Swapping side chains in an antibody against a bacterial dehydratase

The target was 4a-hydroxytetrahydrobiopterin dehydratase from Cytophagia, and the site was a largely helical surface with several acidic side chains. A model predicted every structure and binding outcome described here; none was measured.

Target sequence: MMWETKENKLYKKFKFADFTQAIKFINQIAELANLVNHHPSILNNYNVVEIWLCTHDDNNQITAKDHELANMINEIK

Starting antibody variable domains: VH: QVQLQESGPGLVKPSETLSLTCAVSGYSIDRKYRAGWIRQPPGKGLEWIGSIYGLERTNYNPSLKSRVTISVDTSKNQFSLKLSSVTAADTAVYYCAGRDLENYYEENWGQGTLVTVSS VL: QSVLTQPPSVSAAPGQKVTISCSGSSSNIGFPAVSWYQQLPGTAPKKLIYDNSKRLSGIPDRFSGSKSGTSATLGITGLQTGDEADYYCGTLDSKNRWVFGGGTKLEIK

The predicted pose of the binder on its target:
Amino acid sequence: MMWETKENKLYKKFKFADFTQAIKFINQIAELANLVNHHPSILNNYNVVEIWLCTHDDNNQITAKDHELANMINEIK
Amino acid sequence: QVQLQESGPGLVKPSETLSLTCAVSGYSIDRKYRAGWIRQPPGKGLEWIGSIYGLERTNYNPSLKSRVTISVDTSKNQFSLKLSSVTAADTAVYYCAGRDLENYYEENWGQGTLVTVSS
Amino acid sequence: QSVLTQPPSVSAAPGQKVTISCSGSSSNIGFPAVSWYQQLPGTAPKKLIYDNSKRLSGIPDRFSGSKSGTSATLGITGLQTGDEADYYCGTLDSKNRWVFGGGTKLEIK
């Protein structure tokens, strides 16, 4: 349930009932990412979605931009 | 250049609702705007009250949450604070602040307005 | 609820240097990226530092920031009388709620 630091990126894994719910979640992330103009790496396998966040413009480090988006993603229902 | 200006009554009676408006110029409030309110009791530190982004997504300070409402009026390019059931402890300078969500590092602040809660 | 702890005051002579600390609670997740604000008497706060150590445009390099673990530090060198102000640290918590430290009064003597 908590974001963790992996290789200097914020990482979290989400699991859903089925593929449709996973895709719906990805689309909700896309809306948030566009609002902040900051886009994660997303990996989807069936009902599992994995998210990585870092700031490429800041030498691939974690910034407040990453934390703000991560927290917004946590608010998705 | 974006400027913010607080307005509202400087005196509010106990148990009533404190109501403030922040007028924004130089930026048209939209879904990419994060607006917030901060207060500072005289001689004390800053206390974040809450914020709104995406025109409807609110976050509130847990210690105030049941009494706080923040909303946006895009037609007037303003956002507002309502704090219900006020007491003397709510006497403070109230600041509005805001930023474009894309600009995560820099926000604009209003000059602040003193609100006194007194019988 | 997250708490950021700052010393109530610090003082130093003109031309000297000072540091102001900001400590997060060990019972929380810590704070990810720290901002620092200067509040001159009778004015709104002005952001100096974001992302722990990055200065906003127009902020002189005698203002610096750093972070280690749950502790952050604002450093000011070459102190000037105009630096006399209250200084606040701030950060986002895990629910995108902003948290300020208690503030530190810098006196120039």

Residues are numbered sequentially along each chain. Antibody residues are marked heavy or light, and all others belong to the target. One target helix presented Leu35 and Val36, with Asn37 just beyond it. Another presented Ala64, Lys65, His67, Glu68, Asn71, Met72 and Glu75, preceded by loop residues Asp58 and Thr63. Each candidate was made from, and compared with, the best design so far.

Candidate 1. Isoleucine in place of heavy Arg31 (CDR-H1) and glutamate in place of heavy Tyr104 (CDR-H3) reduced predicted binding. Isoleucine still rested against Leu35. The tyrosine had covered Thr63, Ala64 and Lys65, whereas glutamate lost Thr63 and brought a negative charge near Glu68, a plausible source of repulsion. The starting design stayed.

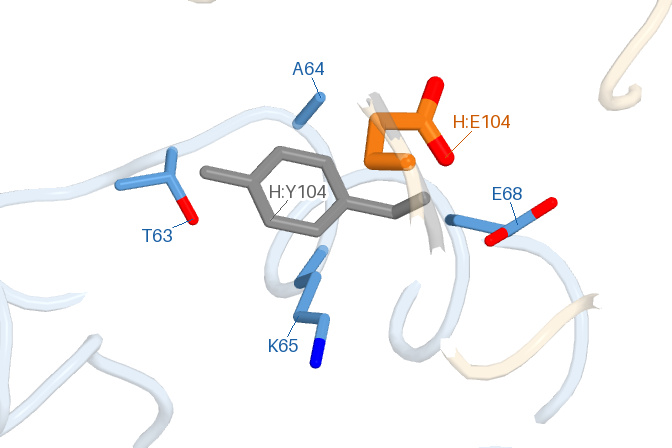
Glutamate in place of heavy Tyr104 near Thr63, Ala64, Lys65 and Glu68, with the old side chain gray, the new one orange and target residues blue. The close-ups each come from a single predicted structure, whose polar contacts are dashed; the text counts only contacts that most of the models share.

Candidate 2. With isoleucine in place of heavy Asn103 (CDR-H3) and glutamine in place of light Leu92 (CDR-L3), predicted affinity increased. Heavy position 103 made no lasting contact either way. The leucine had pressed against Glu68, which glutamine only grazed. A polar neighbor may suit that carboxylate better, but the contacts did not clearly explain the gain. Both swaps were kept.

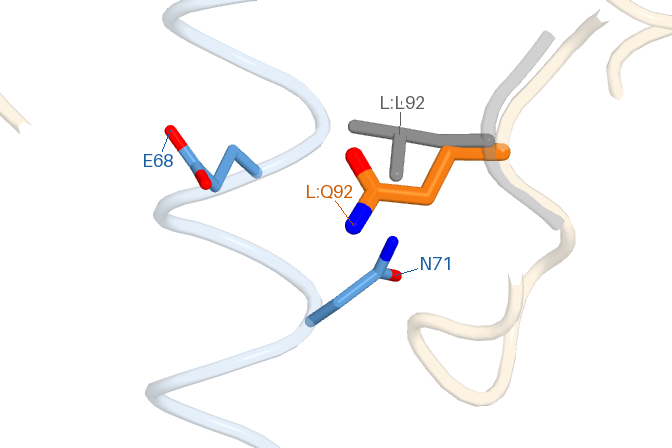
Glutamine in place of light Leu92, beside Glu68 and Asn71.

Candidate 3. Glycine in place of heavy Arg31 and tyrosine in place of heavy Arg57 (CDR-H2) left predicted binding essentially unchanged. Glycine gave up a salt bridge to Glu31 and most of the contact with Leu35, while tyrosine lost a faint touch on Glu31 and Leu32. Heavy Tyr53 also lost its hydrogen bond to Glu75. These contacts seemed dispensable, but neither swap was adopted.

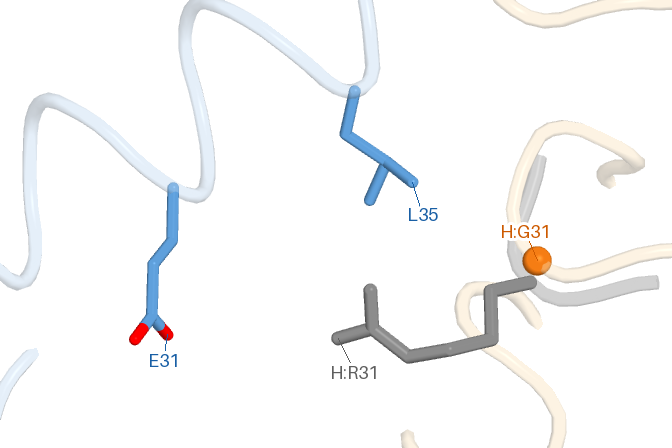
Glycine in place of heavy Arg31, with Glu31 and Leu35.

Candidate 4. Leucine in place of heavy Arg34 (CDR-H1), together with arginine in place of light Ile29 (CDR-L1), was predicted to be helpful. Leucine surrendered a salt bridge to Glu68, but light Gln92 gained a hydrogen bond to that residue, and light Arg29 made a new contact with Met2. Heavy Tyr53 let go of Glu75, and heavy Leu101 of Met72. Already paired with heavy Arg99, Glu68 perhaps had little need of a second arginine. This became the best design so far.

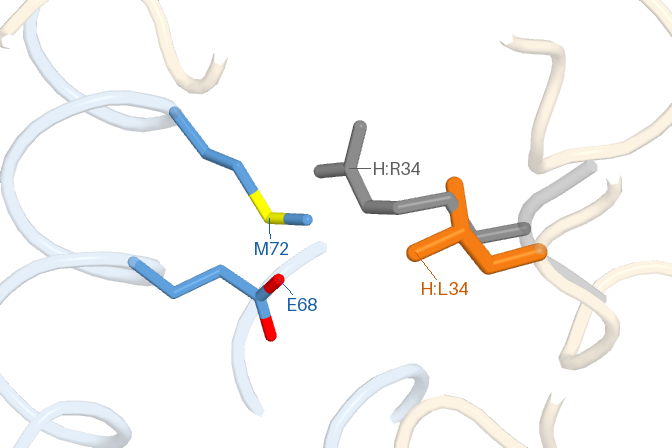
Leucine in place of heavy Arg34, near Glu68 and Met72.

Candidate 5. Threonine in place of light Ala33 (CDR-L1) and leucine in place of light Asp93 (CDR-L3) decreased predicted affinity. Threonine reached Thr63 as well as Ala64, and leucine kept the backbone hydrogen bond to Asn71. However, light Gln92 and light Asn96 both lost hydrogen bonds to Glu68, which may have outweighed the added packing. The pair was dropped.

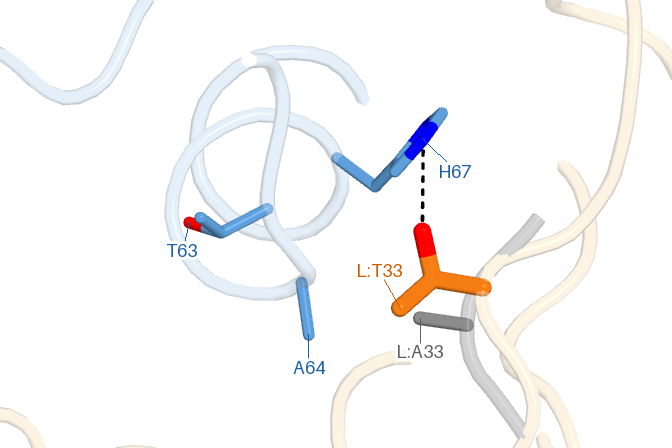
Threonine in place of light Ala33, with Thr63, Ala64 and His67.

Candidate 6. Phenylalanine in place of heavy Tyr104, tyrosine in place of light Asp51 (CDR-L2) and methionine in place of light Asn96 (CDR-L3) greatly reduced predicted binding. The model could no longer place the antibody reliably. Heavy Tyr104 had covered Thr63 through Lys65, the aspartate had hydrogen-bonded to the Ala64 backbone, and the asparagine to Asn71 and the Glu68 backbone. Losing those polar anchors was a likely cause, though no swap was isolated. None was kept.

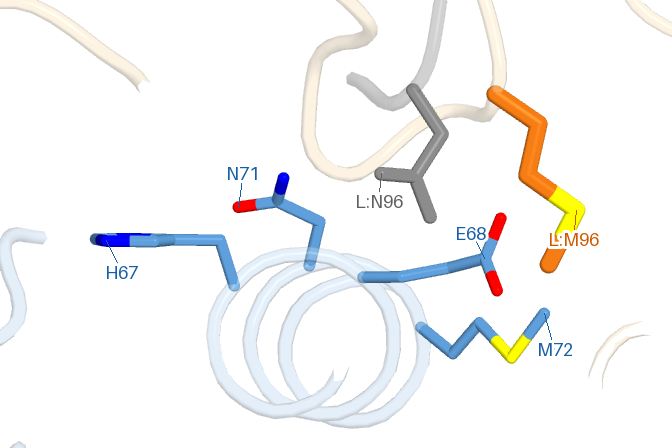
Methionine in place of light Asn96, overlaid on the earlier pose beside His67, Glu68, Asn71 and Met72.

Candidate 7. Alanine in place of heavy Leu101 (CDR-H3) and histidine in place of light Arg29 were predicted to be very harmful. Leucine had spanned Leu35 and Val36, but alanine reached only Val36, and heavy Lys32 also slipped off Leu35. Histidine lost the Met2 contact. Poorer hydrophobic coverage probably mattered more than a new hydrogen bond from heavy Glu102 to Asn37. Both swaps were discarded.

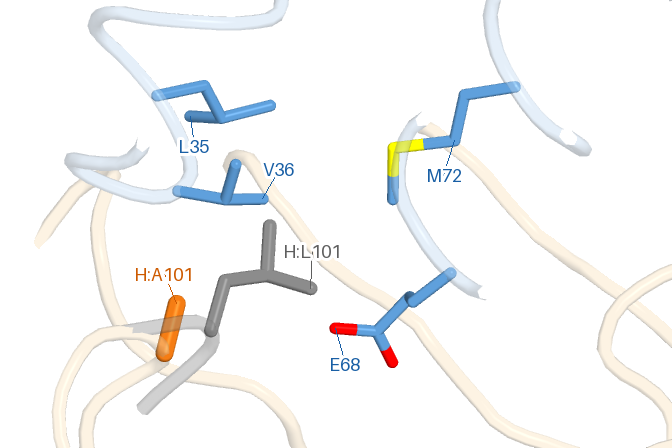
Alanine in place of heavy Leu101, with Leu35, Val36, Glu68 and Met72.

Candidate 8. Arginine in place of heavy Glu56 (CDR-H2), lysine in place of heavy Glu106 (CDR-H3) and aspartate in place of light Ser94 (CDR-L3) improved predicted binding. Neither heavy position held a steady contact before or after, and light position 94 still just brushed Asn71. Heavy Glu102 gained a hydrogen bond to Asn37. The more positive net charge may have suited this acidic site, though the contacts could not establish that. All three swaps entered the best design so far.

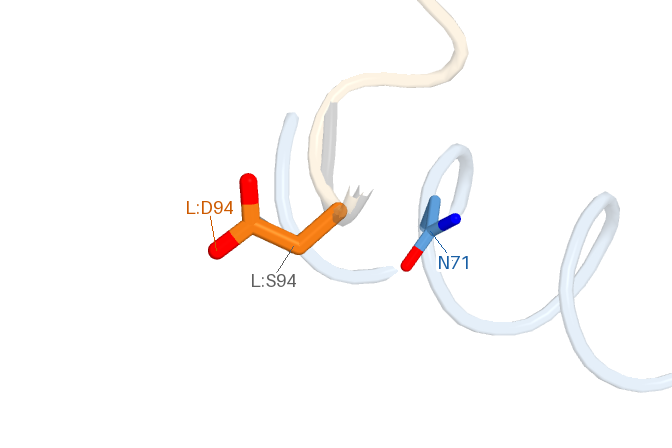
Aspartate in place of light Ser94, beside Asn71.

Candidate 9. Glutamate in place of heavy Arg31 and leucine in place of light Trp98 (CDR-L3) were predicted to be harmless. Glutamate lay against Leu35 as arginine had, suggesting that this contact did not depend on charge. Neither residue at light position 98 engaged the target steadily. The swaps were not retained.

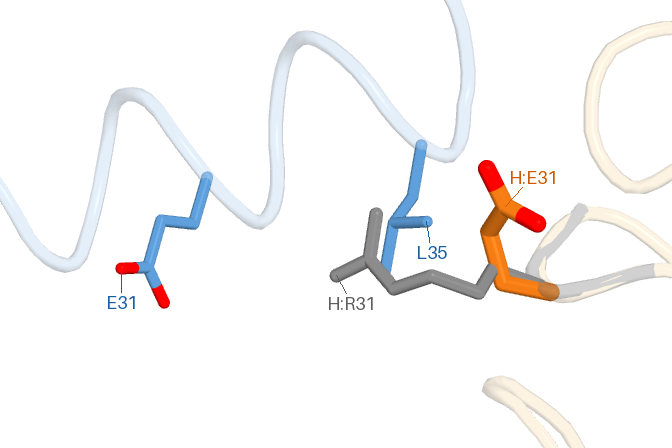
Glutamate in place of heavy Arg31, near target Glu31 and Leu35.

Candidate 10. With aspartate in place of heavy Glu107 (CDR-H3) and, again, leucine in place of light Trp98, predicted affinity stayed about level. Both positions lacked stable target contacts before and after, and heavy Tyr104 lost touch with Thr63 at no evident cost. The best design so far stood.

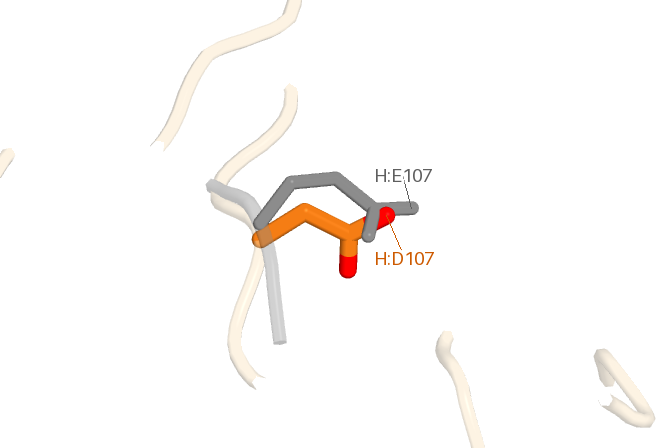
Aspartate in place of heavy Glu107, with no target residue close enough to draw.

Candidate 11. Methionine in place of heavy Tyr53 (CDR-H2), histidine in place of light Asp94 and asparagine in place of light Lys95 (CDR-L3) sharply decreased predicted affinity. Methionine preserved packing on Leu35 and Met72, and histidine still skimmed Asn71, but asparagine forfeited the lysine's salt bridge to Glu75. Although heavy Arg57 took up that bridge, heavy Arg31 and heavy Lys32 left Leu35, and light Gln92 lost its bond to Glu68. The scattered losses suggested a shifted fit, and nothing was carried forward.

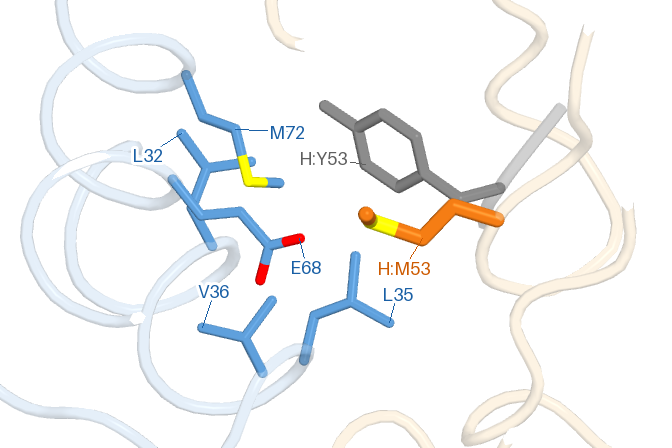
Methionine in place of heavy Tyr53, among Leu32, Leu35, Val36, Glu68 and Met72.

Candidate 12. Glutamine in place of light Asp93 and serine in place of light Lys95 were predicted to be harmful. The backbone bond to Asn71 survived, but short, neutral serine could not maintain the Glu75 salt bridge. Heavy Glu102 lost its bond to Asn37, and light Gln92 and light Asn96 lost theirs to Glu68. That last loss echoed candidate 5, hinting that light Asp93 helped shape its loop. Neither swap stayed.

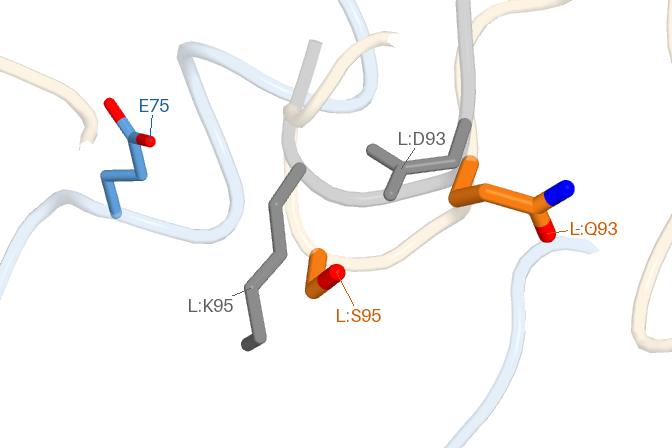
Glutamine in place of light Asp93 and serine in place of light Lys95, with Glu75.

Candidate 13. Tyrosine in place of heavy Arg99 (CDR-H3) and leucine in place of light Asp94 reduced predicted binding severely. No dependable pose emerged. The aspartate had scarcely met Asn71, whereas the arginine had supplied the remaining salt bridge to Glu68, making its removal the likelier cause. The pair was set aside.

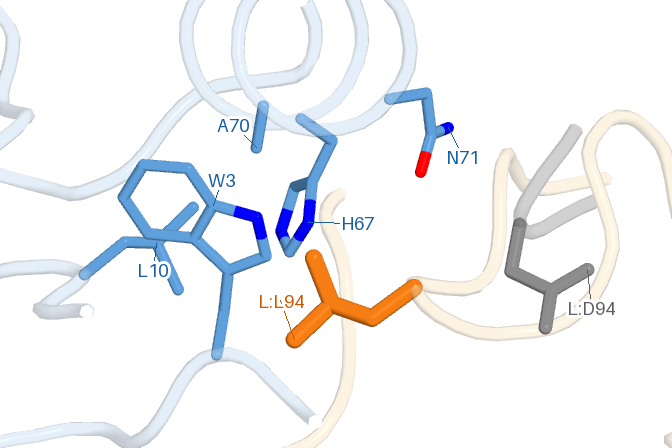
Leucine in place of light Asp94, with Trp3, Leu10, His67, Ala70 and Asn71.

Candidate 14. With tyrosine in place of heavy Leu101 and phenylalanine in place of light Asp51, predicted affinity decreased steeply. The antibody's placement became uncertain, so new contacts could not be read. A bulky ring may have fitted poorly against Leu35 and Val36, and phenylalanine could not reproduce the aspartate's hydrogen bond to the Ala64 backbone. Both were dropped.

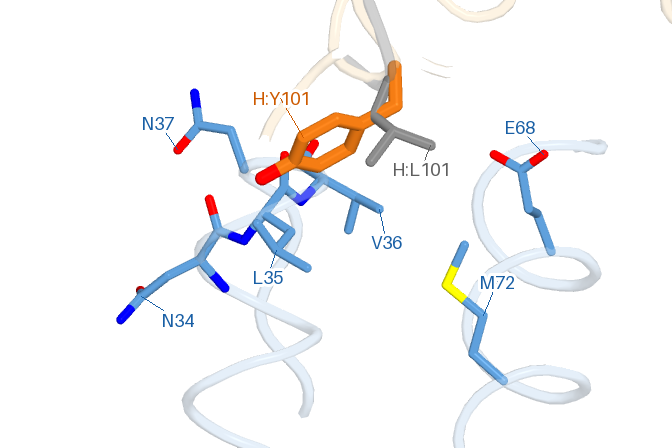
Tyrosine in place of heavy Leu101, overlaid on the earlier pose near Asn34, Leu35, Val36, Asn37, Glu68 and Met72.

Candidate 15. Lysine in place of heavy Tyr53, valine in place of heavy Leu101 and glutamine in place of light Asp94 were predicted to be strongly harmful. The model found no trustworthy arrangement. The aspartate had been marginal at Asn71, but the two heavy residues had covered Leu35, Val36 and Met72. A charge and a shorter side chain plausibly served that greasy patch badly. None was adopted.

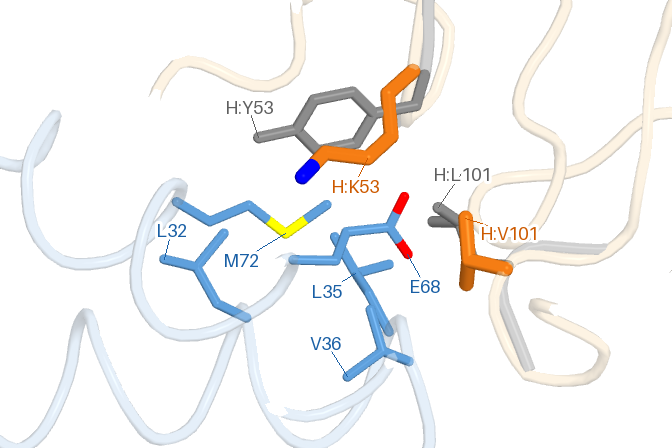
Valine in place of heavy Leu101 and lysine in place of heavy Tyr53, overlaid on the earlier pose by Leu32, Leu35, Val36, Glu68 and Met72.

The best design overall was candidate 8, which also carried the swaps from candidates 2 and 4. Its interface was modelled confidently, and its predicted binding was much improved over the start.

Final sequences: VH: QVQLQESGPGLVKPSETLSLTCAVSGYSIDRKYLAGWIRQPPGKGLEWIGSIYGLRRTNYNPSLKSRVTISVDTSKNQFSLKLSSVTAADTAVYYCAGRDLEIYYKENWGQGTLVTVSS VL: QSVLTQPPSVSAAPGQKVTISCSGSSSNRGFPAVSWYQQLPGTAPKKLIYDNSKRLSGIPDRFSGSKSGTSATLGITGLQTGDEADYYCGTQDDKNRWVFGGGTKLEIK

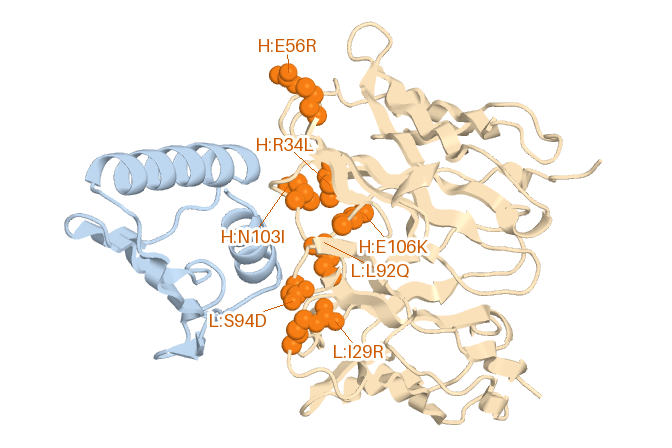
The final complex, with the target pale blue, the antibody pale orange and side chains differing from the start as orange spheres.

Because swaps always came in groups, the lessons for single positions remained inferences. The predictions favored covering Leu35, Val36 and Met72 with leucine at heavy 101 and tyrosine at heavy 53, and laying heavy Tyr104 across Thr63 through Lys65. They favored positive partners for the acids: heavy Arg99 for Glu68, light Lys95 for Glu75 and light Lys54 for Asp58. Compact polar side chains completed the interface, with light Asp51 at the Ala64 backbone, light Gln92 at Glu68 and light Asn96 at Glu68 and Asn71, apparently supported by light Asp93. Heavy 31 and light 98 allowed some variety. The changes to avoid appeared to be resizing heavy Leu101, putting aromatic rings at light 51, bringing negative charge near Glu68, and removing the positive charge from heavy 99 or light 95.